# Editing a nanobody against a DUF7344 protein

The target is a DUF7344 domain-containing protein from Haladaptatus halobius, possibly just one domain of it. Its binding site is largely helical, bordered by loop and strand residues.

Target sequence: MTLCKHTTHDIPVDALMKVLTDPCRRTVLSYLRTKDTDIAILDELAGYVQNNVEAIRSHYQAQIVLVHQHLPALADHRLIEYDTRHQTIRYRESTVGEAFLKVTAQGE

Starting nanobody (VHH): QVQLQESGGGLVQAGGSLRLSCTTSGLNPSDYDLSWFRQAPGEEREFVGAILRSGGSTDYADSVKGRFTISRDNAKNTFYLQMNSLKTEDTAVYYCAALNLNLLGSPNPYRYWGQGTQVTVSS

Predicted structure:
Amino acid sequence: MTLCKHTTHDIPVDALMKVLTDPCRRTVLSYLRTKDTDIAILDELAGYVQNNVEAIRSHYQAQIVLVHQHLPALADHRLIEYDTRHQTIRYRESTVGEAFLKVTAQGE
Amino acid sequence: QVQLQESGGGLVQAGGSLRLSCTTSGLNPSDYDLSWFRQAPGEEREFVGAILRSGGSTDYADSVKGRFTISRDNAKNTFYLQMNSLKTEDTAVYYCAALNLNLLGSPNPYRYWGQGTQVTVSS
């Protein structure tokens, strides 16, 4: 699949890889990928993150870091759509993002 | 107009202590959860800790737990980060942040960031 590497000028691959090395952001995307729908609300994401990211100690800490840091970062790189008005998060599948998540899931 | 302004940063030797302040204006601090984040050169901001608007439990990142303490003085519209037993790894710009999750989905802003204050820990 040479197209993804040649077309990464539209998506800065270095920035994408840096965004996806964070385990909280990978955990969010992994959750969203595996749902029956690709839409979640903040509270269910916070619960999942609390249960699956060792550095996150409480539900409220999860909400704080998701809202201040991780959801904006994922949205800025178009890996999700984050609608604060409706409090919904939607997964945005990408070829590069999927390949990265498959590799890191095997090594975790 | 809402402002969060950090102060108290500076140069300190490893093992030392430093107290940061975050002064708020234009918001009622009792309506917000307050948190500290930090950003080292070339890294993303990382969570340090938070104090809830209830005044109750504070969550701290594992890397600072036991060494840092967050407190608030709502009468002075001021929040504090007491940093003890500082390590060179604590060198970063420290930001205070305010969050009210009940304002998600409203036209009112639900979060604010300060401008940051530099802390440099020398060995």

Numbering runs sequentially along each chain rather than by an antibody scheme. All structures and binding effects here are computed, not measured.

The starting nanobody covers the target's helical stretch from Tyr60 to Gln69 with its framework and CDR loops. Binder Glu44 and Asp62 form salt bridges with target Arg25 and Arg57, respectively. Each trial edits the current lead, initially this starting design, and is compared with it.

## Trial 1: Pro109→Arg

Binder Pro109, in CDR3, has no lasting contact with the target. With arginine here, predicted affinity increases, and the variant becomes the current lead. The arginine finds no stable partner either, and binder Arg111 loses its hydrogen bond to the backbone of target Val67, so the contacts do not explain the gain.

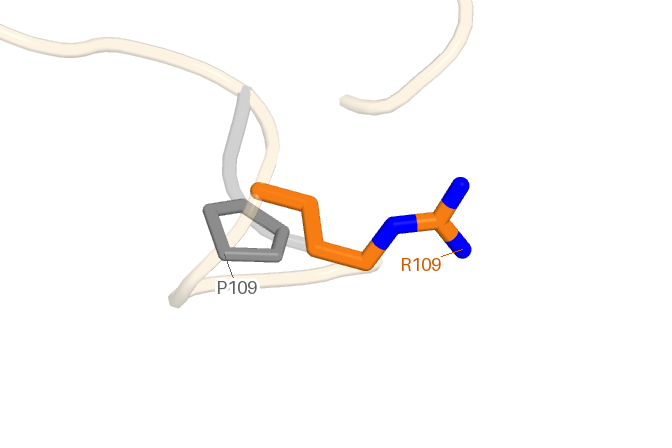
Pro109→Arg, with the old side chain gray and the new one orange; target residues, blue in the close-ups, are too distant to appear here. Throughout, dashed lines are the polar contacts of just the one model drawn; the discussion ignores those that don't recur across predictions.

## Trial 2: Leu101→Ala

Leu101 in CDR3 rests against target Gln63. The change to alanine is computed to be unfavorable and is dropped. Alanine hardly reaches Gln63, suggesting that a longer side chain is needed to cover this part of the helix.

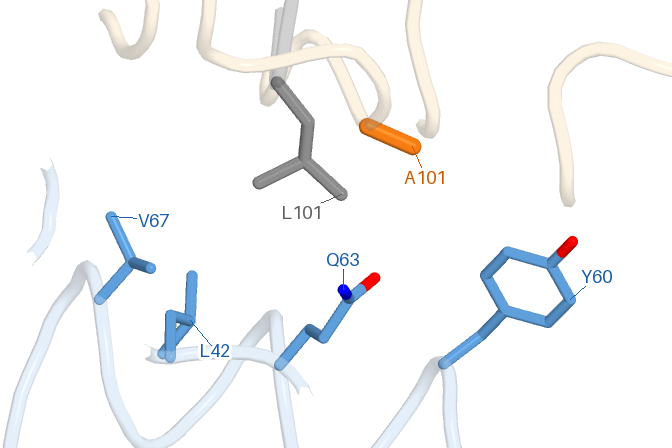
Leu101→Ala beside target Leu42, Tyr60, Gln63 and Val67.

## Trial 3: Asp59→Arg

Asp59 in CDR2 hydrogen-bonds to target Ser58. The arginine variant ranks lower, so aspartate stays. The bond to Ser58 survives, which points to charge or size as the problem: a long cation may be unwelcome near target Arg57.

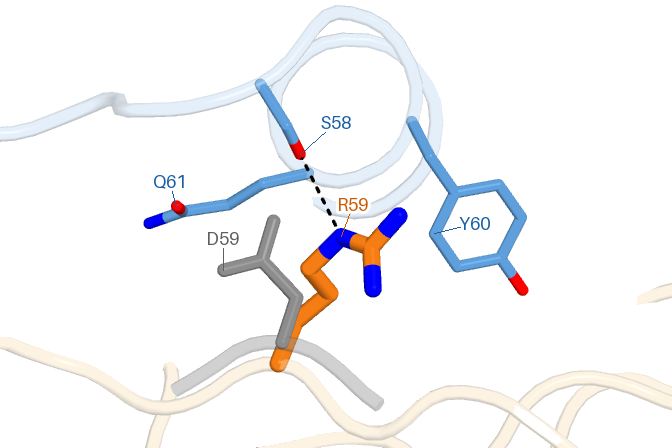
Asp59→Arg with target Ser58, Tyr60 and Gln61.

## Trial 4: Leu99→Thr

Leu99 in CDR3 lies against target Ile64, Val67 and His68. With threonine the design comes out far behind in the prediction and is discarded. No reliable binding arrangement emerges. A short, polar, β-branched side chain probably cannot cover this largely nonpolar patch.

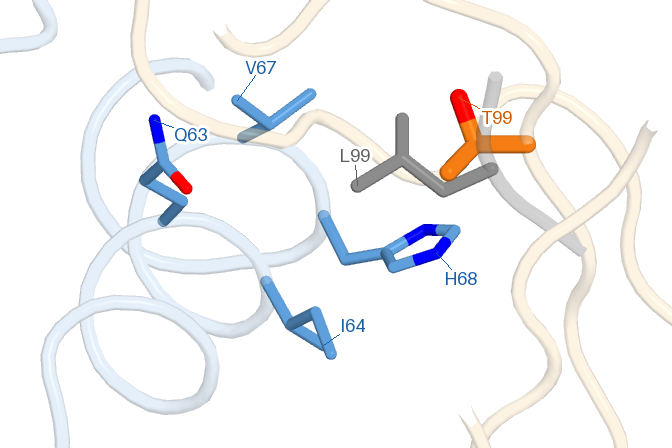
Leu99→Thr, overlaid on the earlier design's pose, with target Gln63, Ile64, Val67 and His68.

## Trial 5: Leu52→Ser

Leu52 in CDR2 touches target Tyr60. Serine leaves predicted affinity about unchanged, and the current lead stands. Ser52 hydrogen-bonds to Tyr60 through its own backbone, perhaps offsetting the lost nonpolar contact.

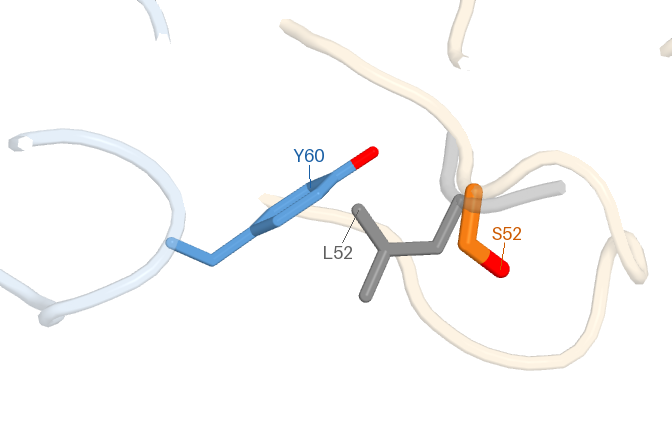
Leu52→Ser next to target Tyr60.

## Trial 6: Leu52→Tyr

The same leucine, against target Tyr60, now becomes tyrosine. This variant is expected to be a stronger binder and takes over as the current lead. Tyr52 contacts target Tyr60 and Ile64 and hydrogen-bonds to the backbone of Gln61. Elsewhere, binder Leu101 gains contact with target Leu42, while binder Leu99 loses target His68. Tyrosine probably suits the spot because its ring covers nonpolar surface while placing a hydroxyl near the helix backbone.

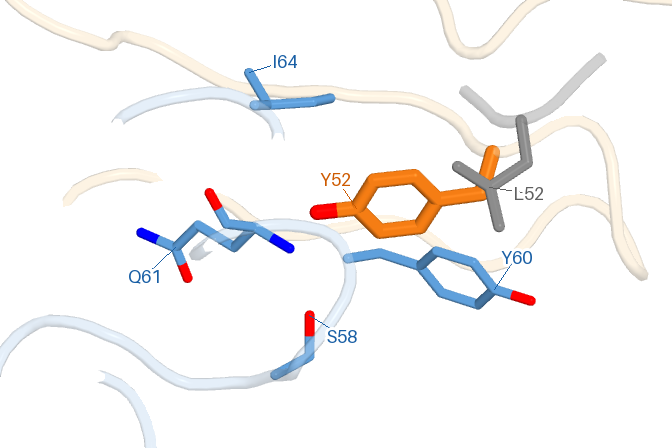
Leu52→Tyr among target Ser58, Tyr60, Gln61 and Ile64.

## Trial 7: Tyr52→Phe

This edit removes the hydroxyl from binder Tyr52, which touches target Tyr60 and Ile64 and bonds to the Gln61 backbone. Predicted affinity decreases, and tyrosine is retained. Phenylalanine keeps only the Tyr60 contact. Since the two differ by just the hydroxyl, that group likely holds the ring in its useful position.

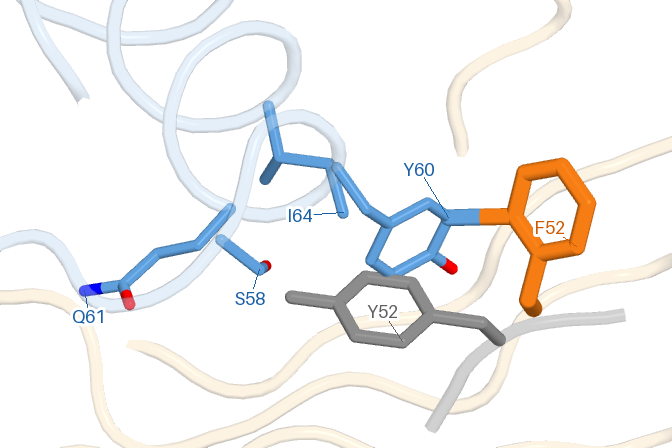
Tyr52→Phe among target Ser58, Tyr60, Gln61 and Ile64.

## Trial 8: Leu104→Gly

Leu104 in CDR3 leans on target Gln87. The glycine variant ranks about level with the current lead and is not adopted. Gly104 makes no persistent target contact, so the leucine's contact at this edge of the site seems to contribute little.

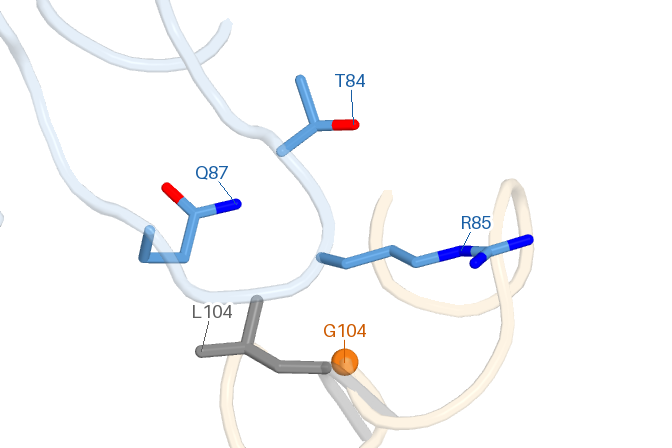
Leu104→Gly near target Thr84, Arg85 and Gln87.

## Trial 9: Ser35→Ile

Ser35 in CDR1 sits against target Ile64. Isoleucine is computed to be strongly unfavorable, and serine stays. The variant cannot be placed on the target with confidence. Although a nonpolar partner for Ile64 is chemically plausible, there may be no room for a branched side chain.

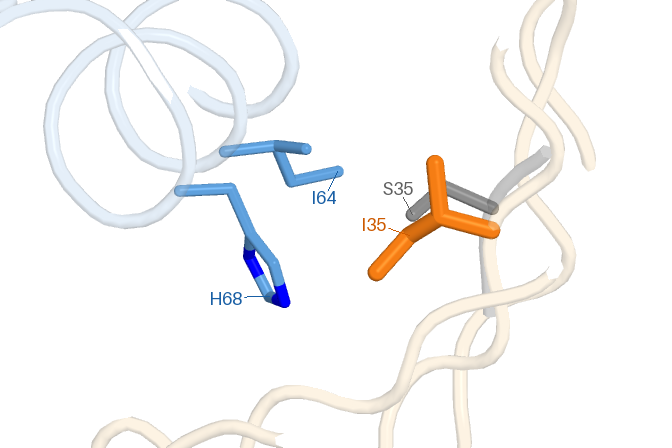
Ser35→Ile with target Ile64 and His68.

## Trial 10: Asp59→Ile

Binder Asp59 now touches target Gln61 as well as bonding to Ser58. With isoleucine the design ranks far lower and is set aside. The nanobody shifts on the target, and Ile59 meets Tyr60 and Gln61 with no bond to Ser58. Binder Tyr52 also loses its bond to the Gln61 backbone. Aspartate apparently helps position CDR2 in a way that a nonpolar group cannot.

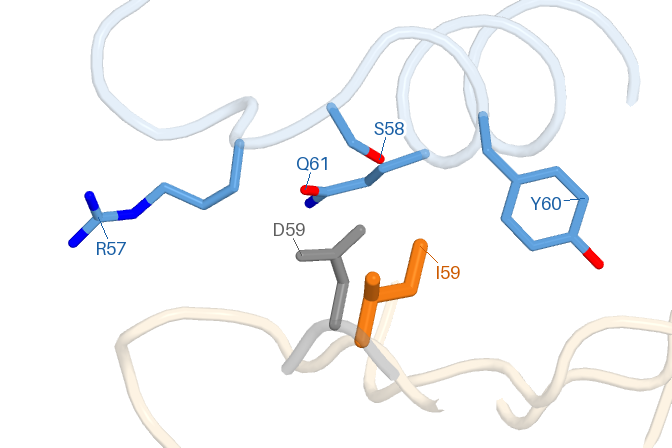
Asp59→Ile beside target Arg57, Ser58, Tyr60 and Gln61.

## Trial 11: Arg111→Gly

Arg111 in CDR3 lies against target His68. The glycine variant comes out ahead in the prediction and becomes the current lead. Gly111 only grazes His68, but binder Leu99 regains contact with that histidine. Binder Arg109 now hydrogen-bonds to the backbone of target Tyr82 and touches Thr84. Less bulk, or greater backbone freedom, may let the rest of CDR3 settle closer.

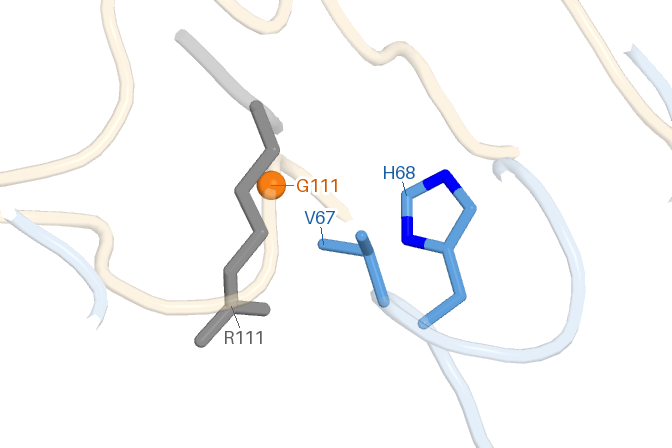
Arg111→Gly near target Val67 and His68.

## Trial 12: Leu99→Ile

Binder Leu99, again covering target Ile64, Val67 and His68, is exchanged for its isomer. The variant is expected to be a weaker binder, so leucine remains. Ile99 keeps Val67 and His68 but loses Ile64. Like threonine, isoleucine branches next to the backbone, suggesting that shape matters here as well as hydrophobicity.

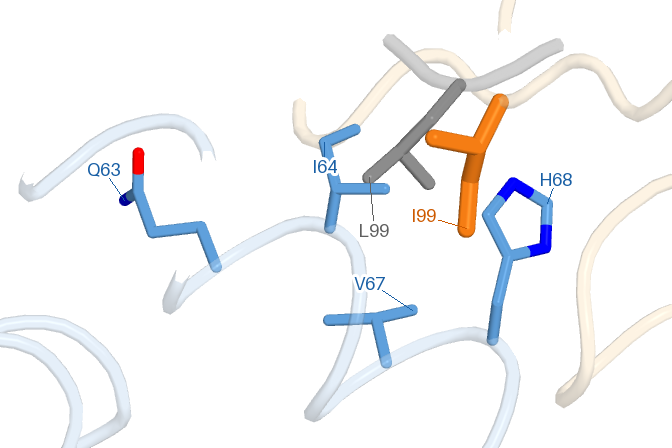
Leu99→Ile with target Gln63, Ile64, Val67 and His68.

## Trial 13: Arg109→Leu

Binder Arg109 bonds to the backbone of target Tyr82 and touches Thr84. Leucine is computed to be unfavorable and is not kept. Leu109 contacts target Gln87 instead, and neighboring binder Tyr110 loses both its backbone hydrogen bond to target His68 and its contact with Pro72. Without a side-chain hydrogen-bond donor here, the loop seems to rearrange.

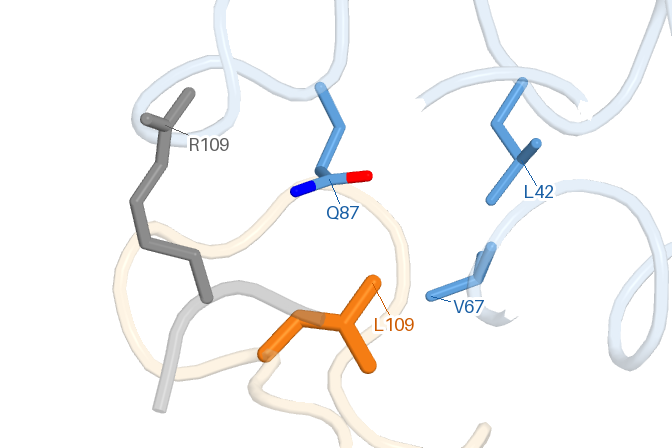
Arg109→Leu, with the old binder overlaid on the new pose, near target Leu42, Val67 and Gln87.

## Trial 14: Arg109→Tyr

Tyrosine next replaces the arginine that engages target Tyr82 and Thr84. Predicted affinity decreases, leaving Arg109 in place. Tyr109 has no lasting target contact, and binder Tyr110 again loses its hold on target His68 and Pro72. Tyrosine can donate a hydrogen bond, so arginine's flexible reach or charge is probably important too.

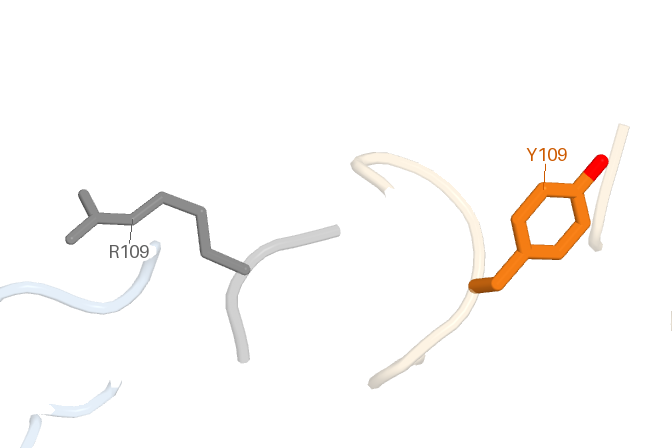
Arg109→Tyr, with the old binder overlaid on the new pose and no target residue near enough to draw.

## Trial 15: Asp59→Asn

Asparagine keeps the shape of binder Asp59, which bonds to target Ser58 and touches Gln61, but removes its charge. The variant ranks lower and is dropped. Asn59 merely brushes target Ser58, Tyr60 and Gln61, and binder Tyr52 loses its bond to the Gln61 backbone. Together with the arginine and isoleucine results, this suggests a preference for the carboxylate itself.

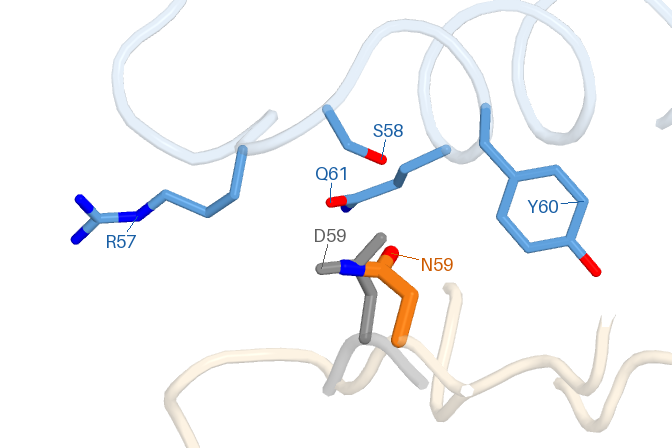
Asp59→Asn beside target Arg57, Ser58, Tyr60 and Gln61.

## Trial 16: Leu104→Glu

In the current lead, binder Leu104 only skims target Val67, Thr84 and Gln87. Glutamate comes out behind in the prediction, so leucine stays. Glu104 finds no stable partner, binder Arg109 loses its bond to target Tyr82, and binder Leu99 loses target His68. Since glycine was tolerated earlier, the added charge disturbing CDR3 is a likelier cause than the missing leucine.

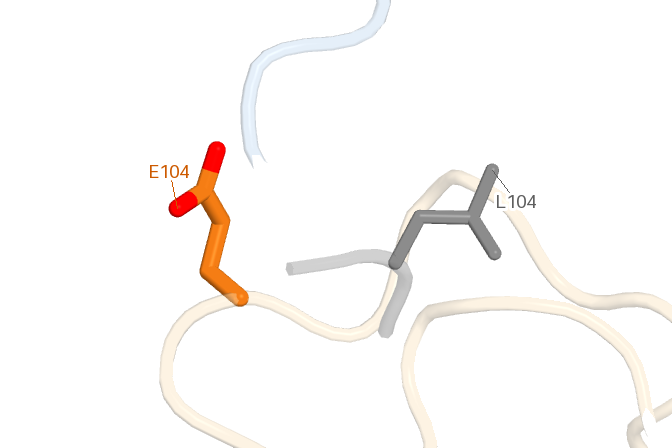
Leu104→Glu, with the old binder overlaid on the new pose and no target residue within drawing range.

## The final design

The best design is the lead from trial 11, carrying Leu52→Tyr + Pro109→Arg + Arg111→Gly. It ranks far higher than the start, with a confidently predicted interface.

Final sequence: QVQLQESGGGLVQAGGSLRLSCTTSGLNPSDYDLSWFRQAPGEEREFVGAIYRSGGSTDYADSVKGRFTISRDNAKNTFYLQMNSLKTEDTAVYYCAALNLNLLGSPNRYGYWGQGTQVTVSS

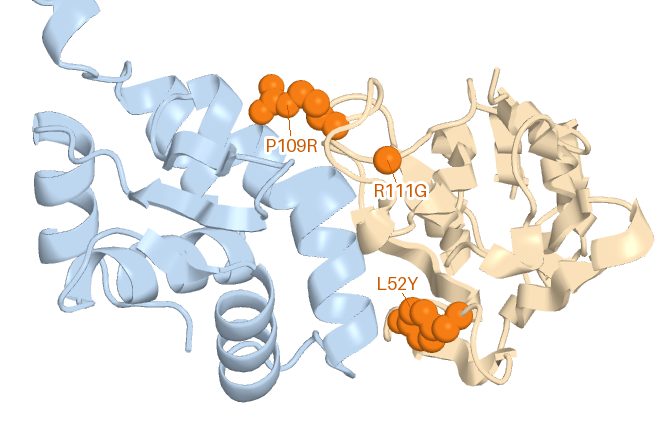
The final complex, with the target pale blue, the binder pale orange and the side chains that differ from the start as orange spheres.

## What this target wants from a binder

The predictions favor nonpolar cover over target Ile64, Val67 and His68, supplied by binder Leu99 with Leu101 alongside. Binder Phe37, Phe47 and Trp113 also line this helix, though they are untested, as are the salt bridges from binder Glu44 and Asp62.

At the Ser58 to Gln61 end of the site, the predictions favor binder Asp59 for its carboxylate and Tyr52 for its ring and hydroxyl. Toward target Tyr82 and Thr84, they favor binder Arg109, paired with glycine at 111 and next to the untested Tyr110, which contacts target His68 and Pro72.

The binder changes they disfavor are β-branched residues at 35 and 99, shortening Leu101 to alanine, removing the charge at 59 or the hydroxyl at 52, leucine or tyrosine at 109, and glutamate at the otherwise dispensable 104.